# Reading a nanobody interface with a DUF2505 family protein

The target is a DUF2505 family protein, or possibly one domain of it: MKIPSITFKAPEPELKVIKSVTVYISEKHSEMIIAPISKEPKDSYHYEQKDCEIIDLTSSTEIIGEAIKRNFNKFDIKEKKEGMGKKSDWPALKVSKEKSGRGFEEKYRRISIRGITDRNSTLKIETVMNLPIGIELTSTISAHCEPSELGNRILKIYRSEITERK

The starting binder is a nanobody (VHH): QVQLQESGGGLVQAGGSLRLSCAASGSNFRFWYMGWYRQAPGKQRELVAVIELSLIDYADSVKGRFTISRDNAKNTVYLQMDSLRPEDTAVYYCNAGPYPYYGGGYWGQGTQVTVSS

Backbone model:
């Protein structure tokens, strides 16, 4: 008797690159902007994709986490020919409530989420505190965590701060 | 007004090391990328290394030999260049700007690195 062959569908090829997504949070504007990232094929350039997602900051941690995971999974390797090097080509700024890069940087805190290795199974979440000395806050989390765990972690990092008081 | 000032270039024998520095002034560089480009005679300017937060990336030709680092308190980026080769001979330029303008933004005047055989 011939044993039937069981064919397992091979997983889709993984990108052999560290993936990332960028998050911008403004308490003043009560919003989170999530920018999917692309990498230039032959260079080290990472840039924001044009279709950023905007989430109300009062959303549940599950909604926030799902949005971040969704946009992290949009990471690709794609040649950026249009607008390369132009100051106006900043997708997160364009969808923000600020009109200038300076205003955007003042009102929104940038949080970077990226793989620690090119397997992207563990993610590093990091930001720089708004202090004269550049204090970085970092956290690590599984890429397979529940969405609510990711959303909670992002908000915790955003709400952490060290103040200079006399 | 943003100013970028490179230093640390010079003449070195193959196999040697140099450390480039770029001091930035005139803005808050907290979230800016900073990086190094180089241009050899007769060639196009090419990316060498970039740093933004803890994101670090290198051109394939320098991986394992060059190390970029950053001191946010001093607004200074460094390029440690080890195991230098004659092919590394170029003018090295500091570049900085708001994300996502790698290769845009502001440029220093450059510093010459010459690697003799």
């Amino acid at each position: 008797m011939k044993i039937p062959s069981i064919t397992f569908k091979a997983p889709e090829p993984e990108l052999k690159v560290i993936k990332s997504v960028t998050v911008y949070i403004s308490e003043k504007h009560s919003e989170m902007i999530i920018a999917p990232i692309s990498k230039e094929p032959k260079d080290s350039y990472h840039y924001e994709q044009k279709d950023c997602e905007i989430i109300d900051l009062t959303s549940s941690t599950e909604i926030i986490g799902e949005a971040i995971k969704r946009n992290f999974n949009k990471f690709d390797i794609k040649e950026k020919k249009e607008g390369m090097g132009k100051k106006s080509d900043w997708p997160a700024l364009k969808v923000s409530k600020e009109k200038s890069g300076r205003g955007f940087e003042e009102k929104y805190r940038r949080i970077s989420i990226r793989g620690i290795t090119d397997r992207n199974s563990t993610l590093k979440i990091e930001t720089v505190m708004n202090l004269p000395i550049g204090i970085e806050l970092t956290s690590t989390i599984s890429a397979h965590c529940e969405p609510s765990e990711l959303g909670n972690r992002i908000l915790k990092i955003y709400r952490s701060e060290i103040t200079e008081r006399k | 007004q943003v100013q970028l000032q490179e230093s640390g270039g010079g003449l070195v024998q193959a196999g040697g090391s140099l450390r480039l520095s770029c001091a930035a002034s005139g803005s808050n560089f907290r979230f800016w990328y900073m990086g190094w480009y180089r241009q050899a005679p007769g060639k196009q300017r090419e990316l060498v290394a970039v740093i933004e937060l803890s994101l670090i990336d290198y051109a394939d030709s320098v991986k394992g030999r060059f190390t970029i680092s950053r001191d946010n308190a001093k607004n200074t980026v460094y390029l440690q260049m080890d195991s230098l080769r004659p092919e590394d001979t170029a003018v090295y330029y500091c570049n900085a700007g708001p994300y996502p303008y790698y290769g845009g933004g502001y440029w220093g005047q450059g510093t010459q690195v010459t690697v003799s055989s």

Residues are numbered sequentially along each chain, not by an antibody scheme. Every structure and effect here is computed, and none comes from a binding measurement.

The site spans several target strands and neighbouring loops. In the starting model, binder Arg30 in CDR1 lies against target Val128 and Asn130. CDR2 meets target Ser44, His46, Arg110, Arg114 and Glu126, while CDR3 reaches target Glu48, Trp90 and Arg110. Each candidate is built from the current lead and compared with it, beginning with the starting binder.

## p.Pro98Asn

Is predicted binding to the target enhanced by the p.Pro98Asn variant?

Prediction: Yes, enhanced.

In CDR3, Pro98 rests against target Trp90. Asn98 instead hydrogen-bonds to target Glu105 and, through its backbone, to target Arg110. Asparagine offers a polar side chain and a backbone NH that proline lacks, which may suit these charged neighbours. The pose shifts, giving binder residues 99 to 101 new contacts, while binder Glu52 loses its salt bridge to target Arg110. This candidate becomes the current lead.

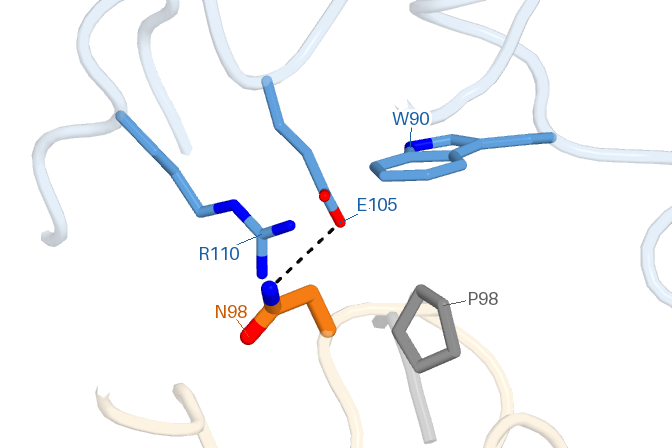
The p.Pro98Asn swap near target Trp90, Glu105 and Arg110, with the old side chain gray, the new one orange and target residues blue. Here and below, any dashes link polar atoms that lie close in one sampled model; the text follows the consensus of the predictions, so the two can differ.

## p.Tyr99Gly

Is the p.Tyr99Gly variant predicted to be the better binder here?

Prediction: No, predicted worse.

Tyr99 in CDR3 lies against target Lys86, Lys87 and Trp90 and hydrogen-bonds to that loop's backbone. Glycine gives this up, and in a shifted pose its backbone bonds to target Glu105 and Arg110. Those bonds apparently cannot make up for losing a large aromatic side chain, so Tyr99 stays.

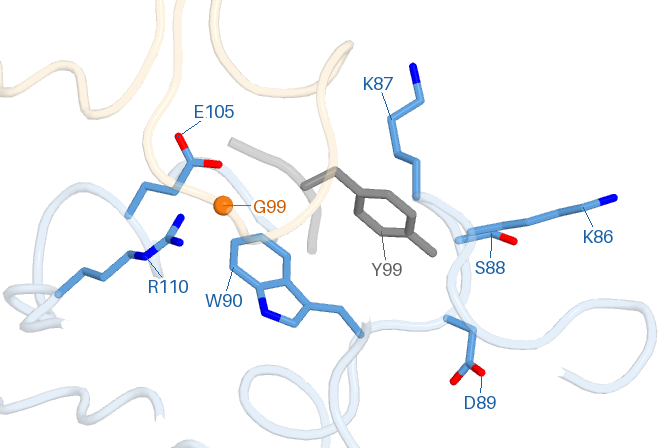
The p.Tyr99Gly swap with target Lys86, Lys87, Trp90, Glu105 and Arg110.

## p.Pro100Val

Following p.Pro100Val, how does the binder compare with the current lead in predicted binding?

Prediction: It binds worse than the lead.

Pro100 in CDR3 sits against target Glu48 and Trp90, whereas valine finds no consistent partner. The pose moves, and despite some gains elsewhere, binder Tyr102 loses target Tyr45. A side chain that branches next to the backbone may fit this part of the loop poorly. The swap is dropped.

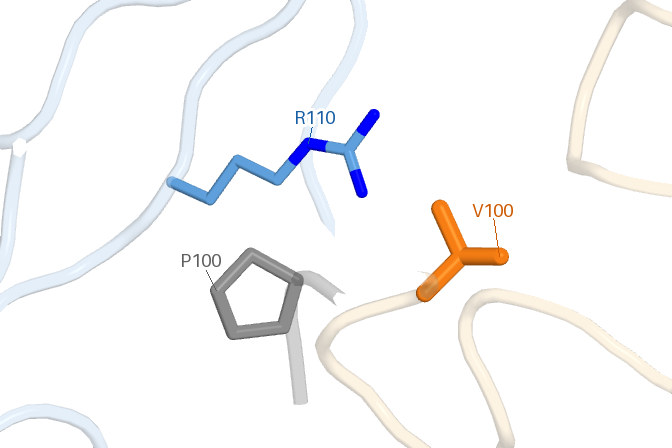
The p.Pro100Val swap near target Arg110, with the old binder laid onto the new pose.

## p.Glu52Trp

What happens to modelled binding if we go with p.Glu52Trp?

Prediction: Binding gets weaker.

In the current lead, Glu52 of CDR2 forms a salt bridge with target Arg114. Tryptophan is uncharged and only grazes target Ser112, Glu126 and Val128. The binder also shifts, pulling its Pro100 away from target Glu48 and Trp90. Bulk seems a poor substitute for the charge pair, and Glu52 stays.

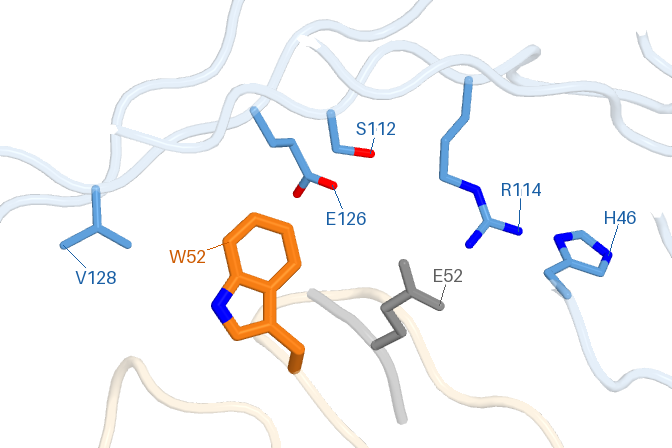
The p.Glu52Trp swap among target Ser112, Arg114, Glu126 and Val128.

## p.Tyr101Arg

Would the p.Tyr101Arg variant be expected to bind more weakly than the current lead, or more strongly?

Prediction: Probably neither; roughly equal.

Tyr101 in CDR3 touches target Tyr47, Lys80, Met84 and Asp89. Arginine lies along target Lys80 and Gly85 and hydrogen-bonds to the backbone of Met84, but it also brings a positive charge close to that lysine. Gains and costs plausibly cancel, and the lead keeps its tyrosine.

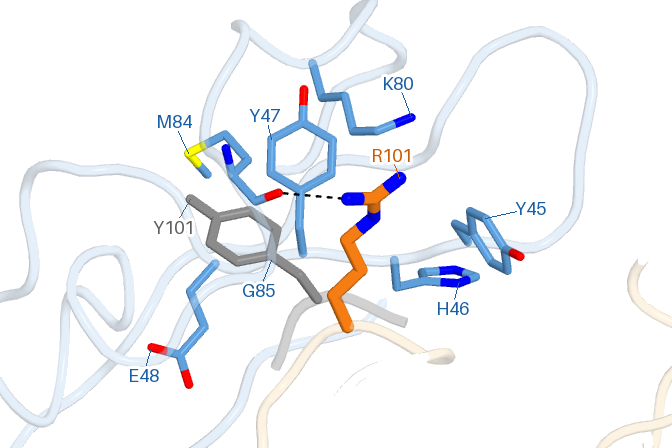
The p.Tyr101Arg swap beside target Tyr47, Lys80, Met84 and Gly85.

## p.Leu53Arg and p.Pro100Trp

True or false: p.Leu53Arg together with p.Pro100Trp strengthens predicted binding.

Prediction: False; binding gets much weaker.

In CDR2, Arg53 keeps leucine's contact with target Glu126, adds Val128 and hydrogen-bonds to the backbone of Thr127. In CDR3, Trp100 extends beyond proline's partners to target Tyr47, Met84, Gly85, Asp89 and Pro91. Binder Tyr99 does lose target Trp90, but the contacts hardly explain so large a drop. Neither swap can be blamed alone, and both are discarded.

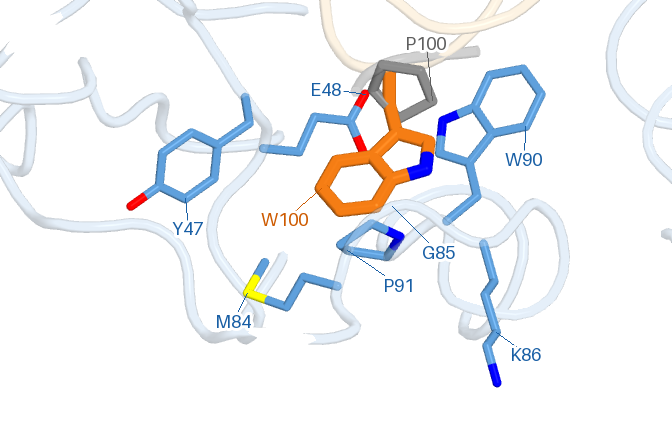
The p.Pro100Trp swap among target Tyr47, Glu48, Met84, Trp90 and Pro91.

## p.Glu52Pro and p.Tyr102His

Is predicted binding enhanced by the variant carrying p.Glu52Pro and p.Tyr102His?

Prediction: No, greatly diminished.

Proline removes the CDR2 charge that pairs with target Arg114 and constrains the backbone. Histidine shrinks the CDR3 ring that lies against target Ser44 and Tyr45. Either could hurt, but the candidate has no reliable placement on the target, so its contacts cannot be read. The lead is unchanged.

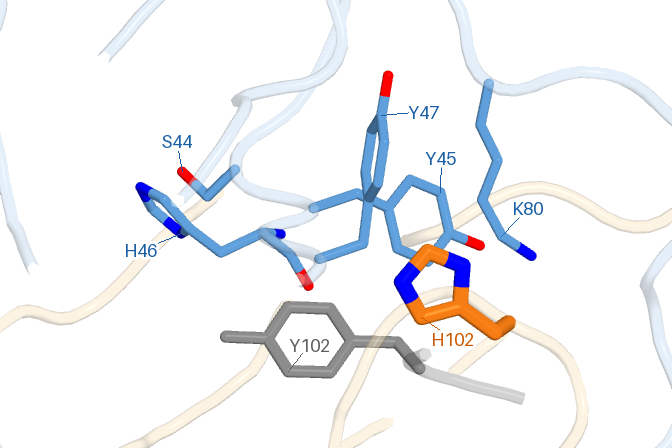
The p.Tyr102His swap near target Ser44, Tyr45 and His46, with the variant laid onto the earlier design's pose.

## p.Tyr58Arg

Is the p.Tyr58Arg variant predicted to be the better binder?

Prediction: No, predicted worse.

Tyr58 in CDR2 only brushes target Ser44, and arginine makes no lasting contact. So small a change at the interface does not explain the result. The tyrosine may help support the binder's own structure, and it is retained.

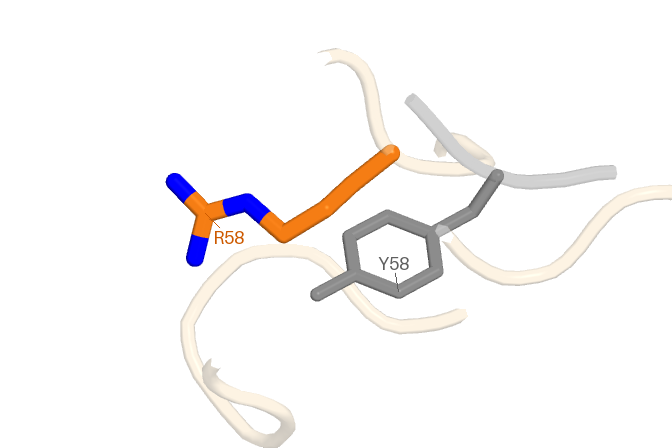
The p.Tyr58Arg swap, with no target residue near enough to be drawn.

## p.Ser54Val

Following p.Ser54Val, how does predicted binding compare with that of the current lead?

Prediction: The candidate binds far worse.

Ser54 in CDR2 hydrogen-bonds to Glu126 on a target strand. Valine has no hydroxyl to offer, and the model no longer settles on a trustworthy pose. A nonpolar group beside that carboxylate is a likely cost, so the swap is set aside.

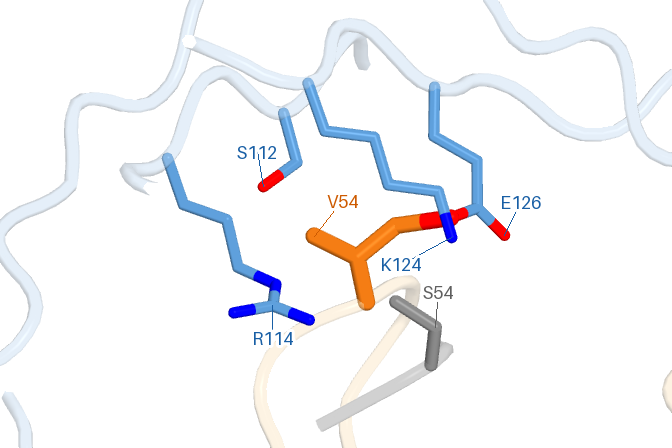
The p.Ser54Val swap near target Arg114, Lys124 and Glu126.

## p.Ser54Asn

What happens to computed binding if we go with p.Ser54Asn?

Prediction: It gets much weaker.

Asparagine can donate hydrogen bonds, yet here it loses serine's bond to target Glu126 and makes only glancing contact with Arg114. Taken with the valine result, this suggests that polarity alone is insufficient and that serine's size and reach matter. Ser54 stays.

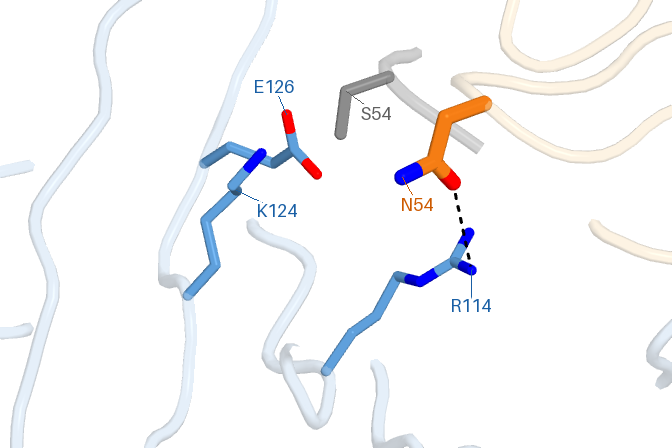
The p.Ser54Asn swap with target Arg114, Lys124 and Glu126.

## p.Leu53Lys and p.Ser54Arg

Would a variant with p.Leu53Lys and p.Ser54Arg be expected to bind more weakly than the current lead, or more strongly?

Prediction: Much more weakly, most likely.

Both original CDR2 residues engage target Glu126, so positive charges might seem attractive. However, target Arg114 and Lys124 are also nearby, and the candidate cannot be placed with confidence. Repulsion, crowding or loss of the serine bond could each contribute. Neither swap is kept.

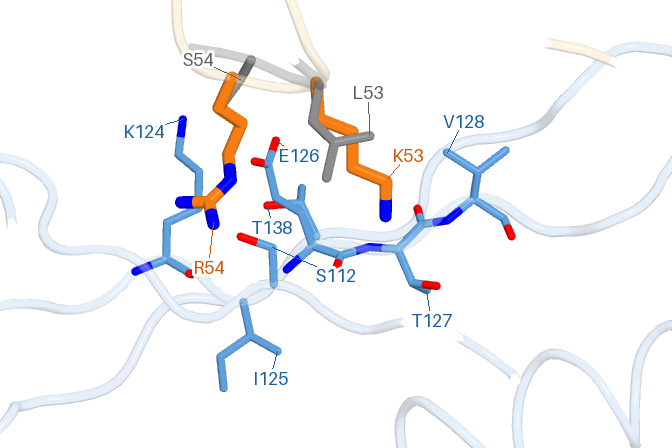
The p.Leu53Lys and p.Ser54Arg swaps near target Lys124, Glu126 and Val128, with the variant laid onto the earlier design's pose.

## p.Glu52Gly

True or false: p.Glu52Gly strengthens modelled binding.

Prediction: False; binding gets far weaker.

Glycine removes the CDR2 salt bridge to target Arg114, and no dependable pose emerges. Since both a large and a minimal replacement fare worse, the missing carboxylate is the likeliest shared cause, though glycine may also loosen the loop. The lead keeps Glu52.

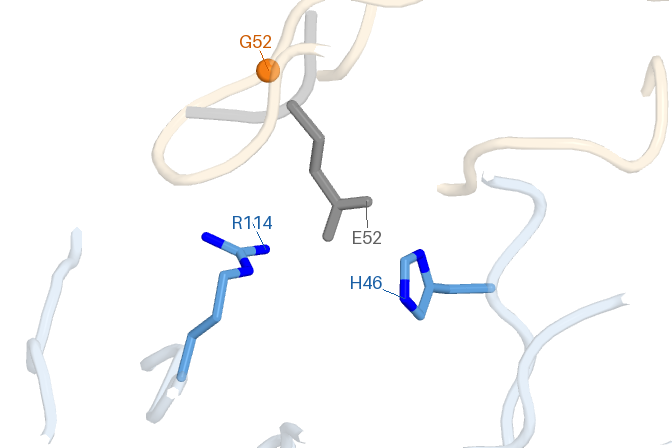
The p.Glu52Gly swap near target His46 and Arg114, with the variant laid onto the earlier design's pose.

## p.Trp32His

Is predicted binding enhanced by the p.Trp32His variant?

Prediction: No, diminished.

Trp32 in CDR1 lies against target Arg110, and histidine keeps that contact. The pose shifts, however: binder Tyr99 trades target Lys87 for Glu48, and binder Pro100 loses target Glu48 and Trp90. The larger ring may help seat the binder so that CDR3 reaches its partners. Trp32 stays.

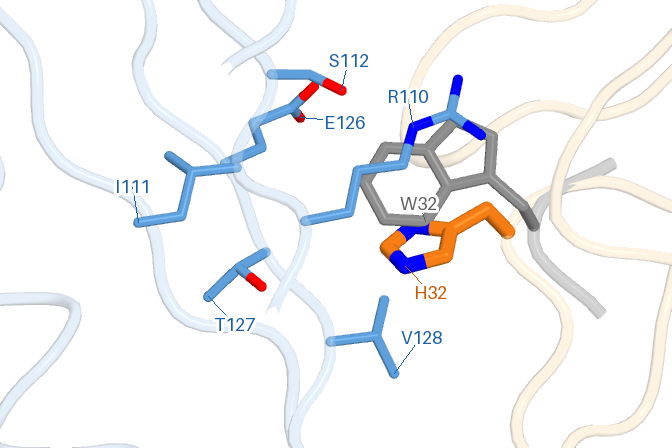
The p.Trp32His swap beside target Arg110, Ser112, Thr127 and Val128.

## p.Tyr99Trp and p.Pro100Gly

Is the variant with p.Tyr99Trp and p.Pro100Gly predicted to be the better binder?

Prediction: Yes, predicted far better.

In CDR3, Trp99 gives up tyrosine's hydrogen bonds to the target loop but keeps contact with target Trp90, and its backbone bonds to target Arg110. Gly100 only skims proline's former partners and their neighbours. Elsewhere, binder Trp32 gains target Thr127, and binder Leu55 and Asp57 gain target His46, although Asp57 loses a hydrogen bond to target Ser44 and binder Tyr101 leaves target Tyr47.

Glycine's flexibility may let the larger ring settle, but neither swap is tested alone, so the credit belongs to the pair. This candidate becomes the current lead.

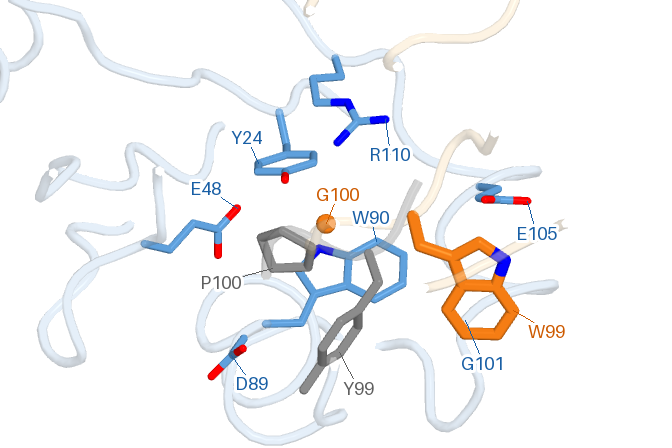
The p.Tyr99Trp and p.Pro100Gly swaps among target Tyr24, Glu48, Trp90 and Arg110.

## p.Trp32Glu and p.Asp57His

Following p.Trp32Glu and p.Asp57His, how does the binder compare with the current lead in predicted binding?

Prediction: It binds far worse.

Trp32 in CDR1 now covers target Arg110, Ile111, Ser112, Thr127 and Val128. Asp57 in CDR2 forms a salt bridge with target Lys39 and a hydrogen bond with His46. The swaps remove a broad ring and a paired charge together, and the candidate's position becomes uncertain. Either loss could be responsible, and both swaps are rejected.

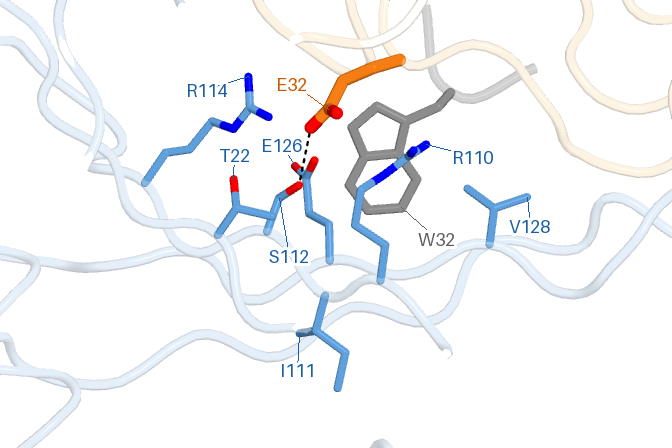
The p.Trp32Glu swap near target Arg110, Ile111, Ser112 and Val128.

## p.Glu52Trp and p.Gly100Ile

What happens to modelled binding if we go with p.Glu52Trp and p.Gly100Ile?

Prediction: Binding gets much weaker.

Trp52 again forfeits the CDR2 salt bridge to target Arg114, this time just grazing Arg110 and Ser112. In CDR3, Ile100 holds none of glycine's light contacts. As the pose shifts, binder Arg30 loses its salt bridge to target Glu136, and binder Trp32 slips off target Ile111 and Ser112. This echoes the earlier tryptophan at 52 and valine at 100, though the blame cannot be divided. The lead stands.

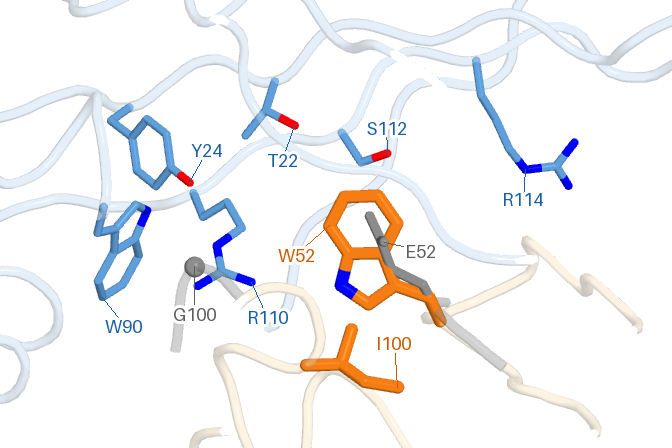
The p.Glu52Trp and p.Gly100Ile swaps with target Trp90, Arg110, Ser112 and Arg114.

## p.Asp57Asn and p.Tyr101Lys

Would a variant with p.Asp57Asn and p.Tyr101Lys be expected to bind more weakly than the current lead, or more strongly?

Prediction: Much more weakly, most likely.

In CDR2, neutral Asn57 still touches target Ser44 but loses aspartate's bonds to Lys39 and His46. In CDR3, Tyr101 lies along the target loop from Gly85 to Trp90, which lysine scarcely reaches. Binder framework residues Leu47 and Asp60 also lose target Ser44 and Lys42, respectively. Lost charge pairing and lost ring contact may both contribute, and neither swap is carried forward.

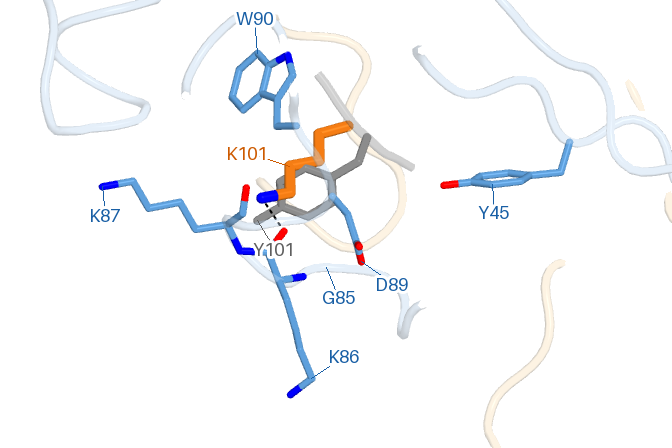
The p.Tyr101Lys swap beside target Gly85, Lys86, Lys87, Asp89 and Trp90.

## The resulting design

The best design carries p.Pro98Asn, p.Tyr99Trp and p.Pro100Gly, all in CDR3. It is predicted to bind far better than the starting nanobody, and its interface is modelled with confidence.

Its sequence is: QVQLQESGGGLVQAGGSLRLSCAASGSNFRFWYMGWYRQAPGKQRELVAVIELSLIDYADSVKGRFTISRDNAKNTVYLQMDSLRPEDTAVYYCNAGNWGYYGGGYWGQGTQVTVSS

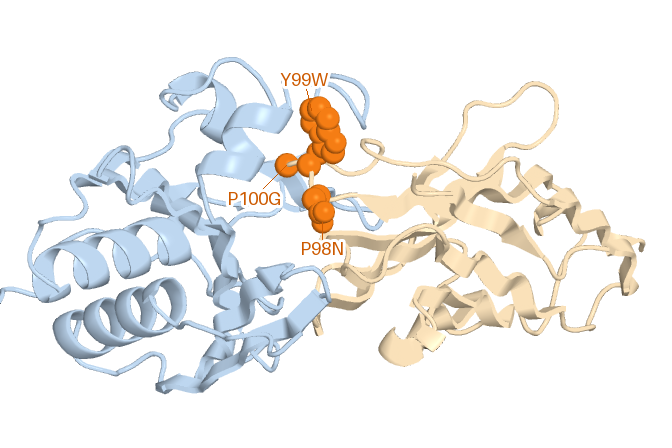
The whole final complex, with the target pale blue, the binder pale orange and side chains that differ from the start as orange spheres.

## What this target wants from a binder

In CDR2, the predictions favor precise polar partners: Glu52 for target Arg114 and a small hydroxyl, Ser54, for target Glu126. Asp57 pairs with target Lys39 and His46, although it is only ever swapped alongside another residue. In CDR1, they favor the broad Trp32 ring across the target strands, with binder Arg30 pairing with target Glu136.

In CDR3, they favor Asn98 over proline, followed by Trp99 and Gly100 as a pair. This places an aromatic ring against target Trp90 and backbone hydrogen bonds on target Arg110. Binder Tyr101 and Tyr102 add further ring contacts, though arginine at 101 is comparable in an earlier lead.

The predictions argue against removing the charge at binder position 52, enlarging Ser54, shrinking the rings at 32 or 99, replacing Tyr58 with arginine, or putting branched or bulky side chains at 100. Extra contacts or added positive charge alone are no guarantee of better predicted binding.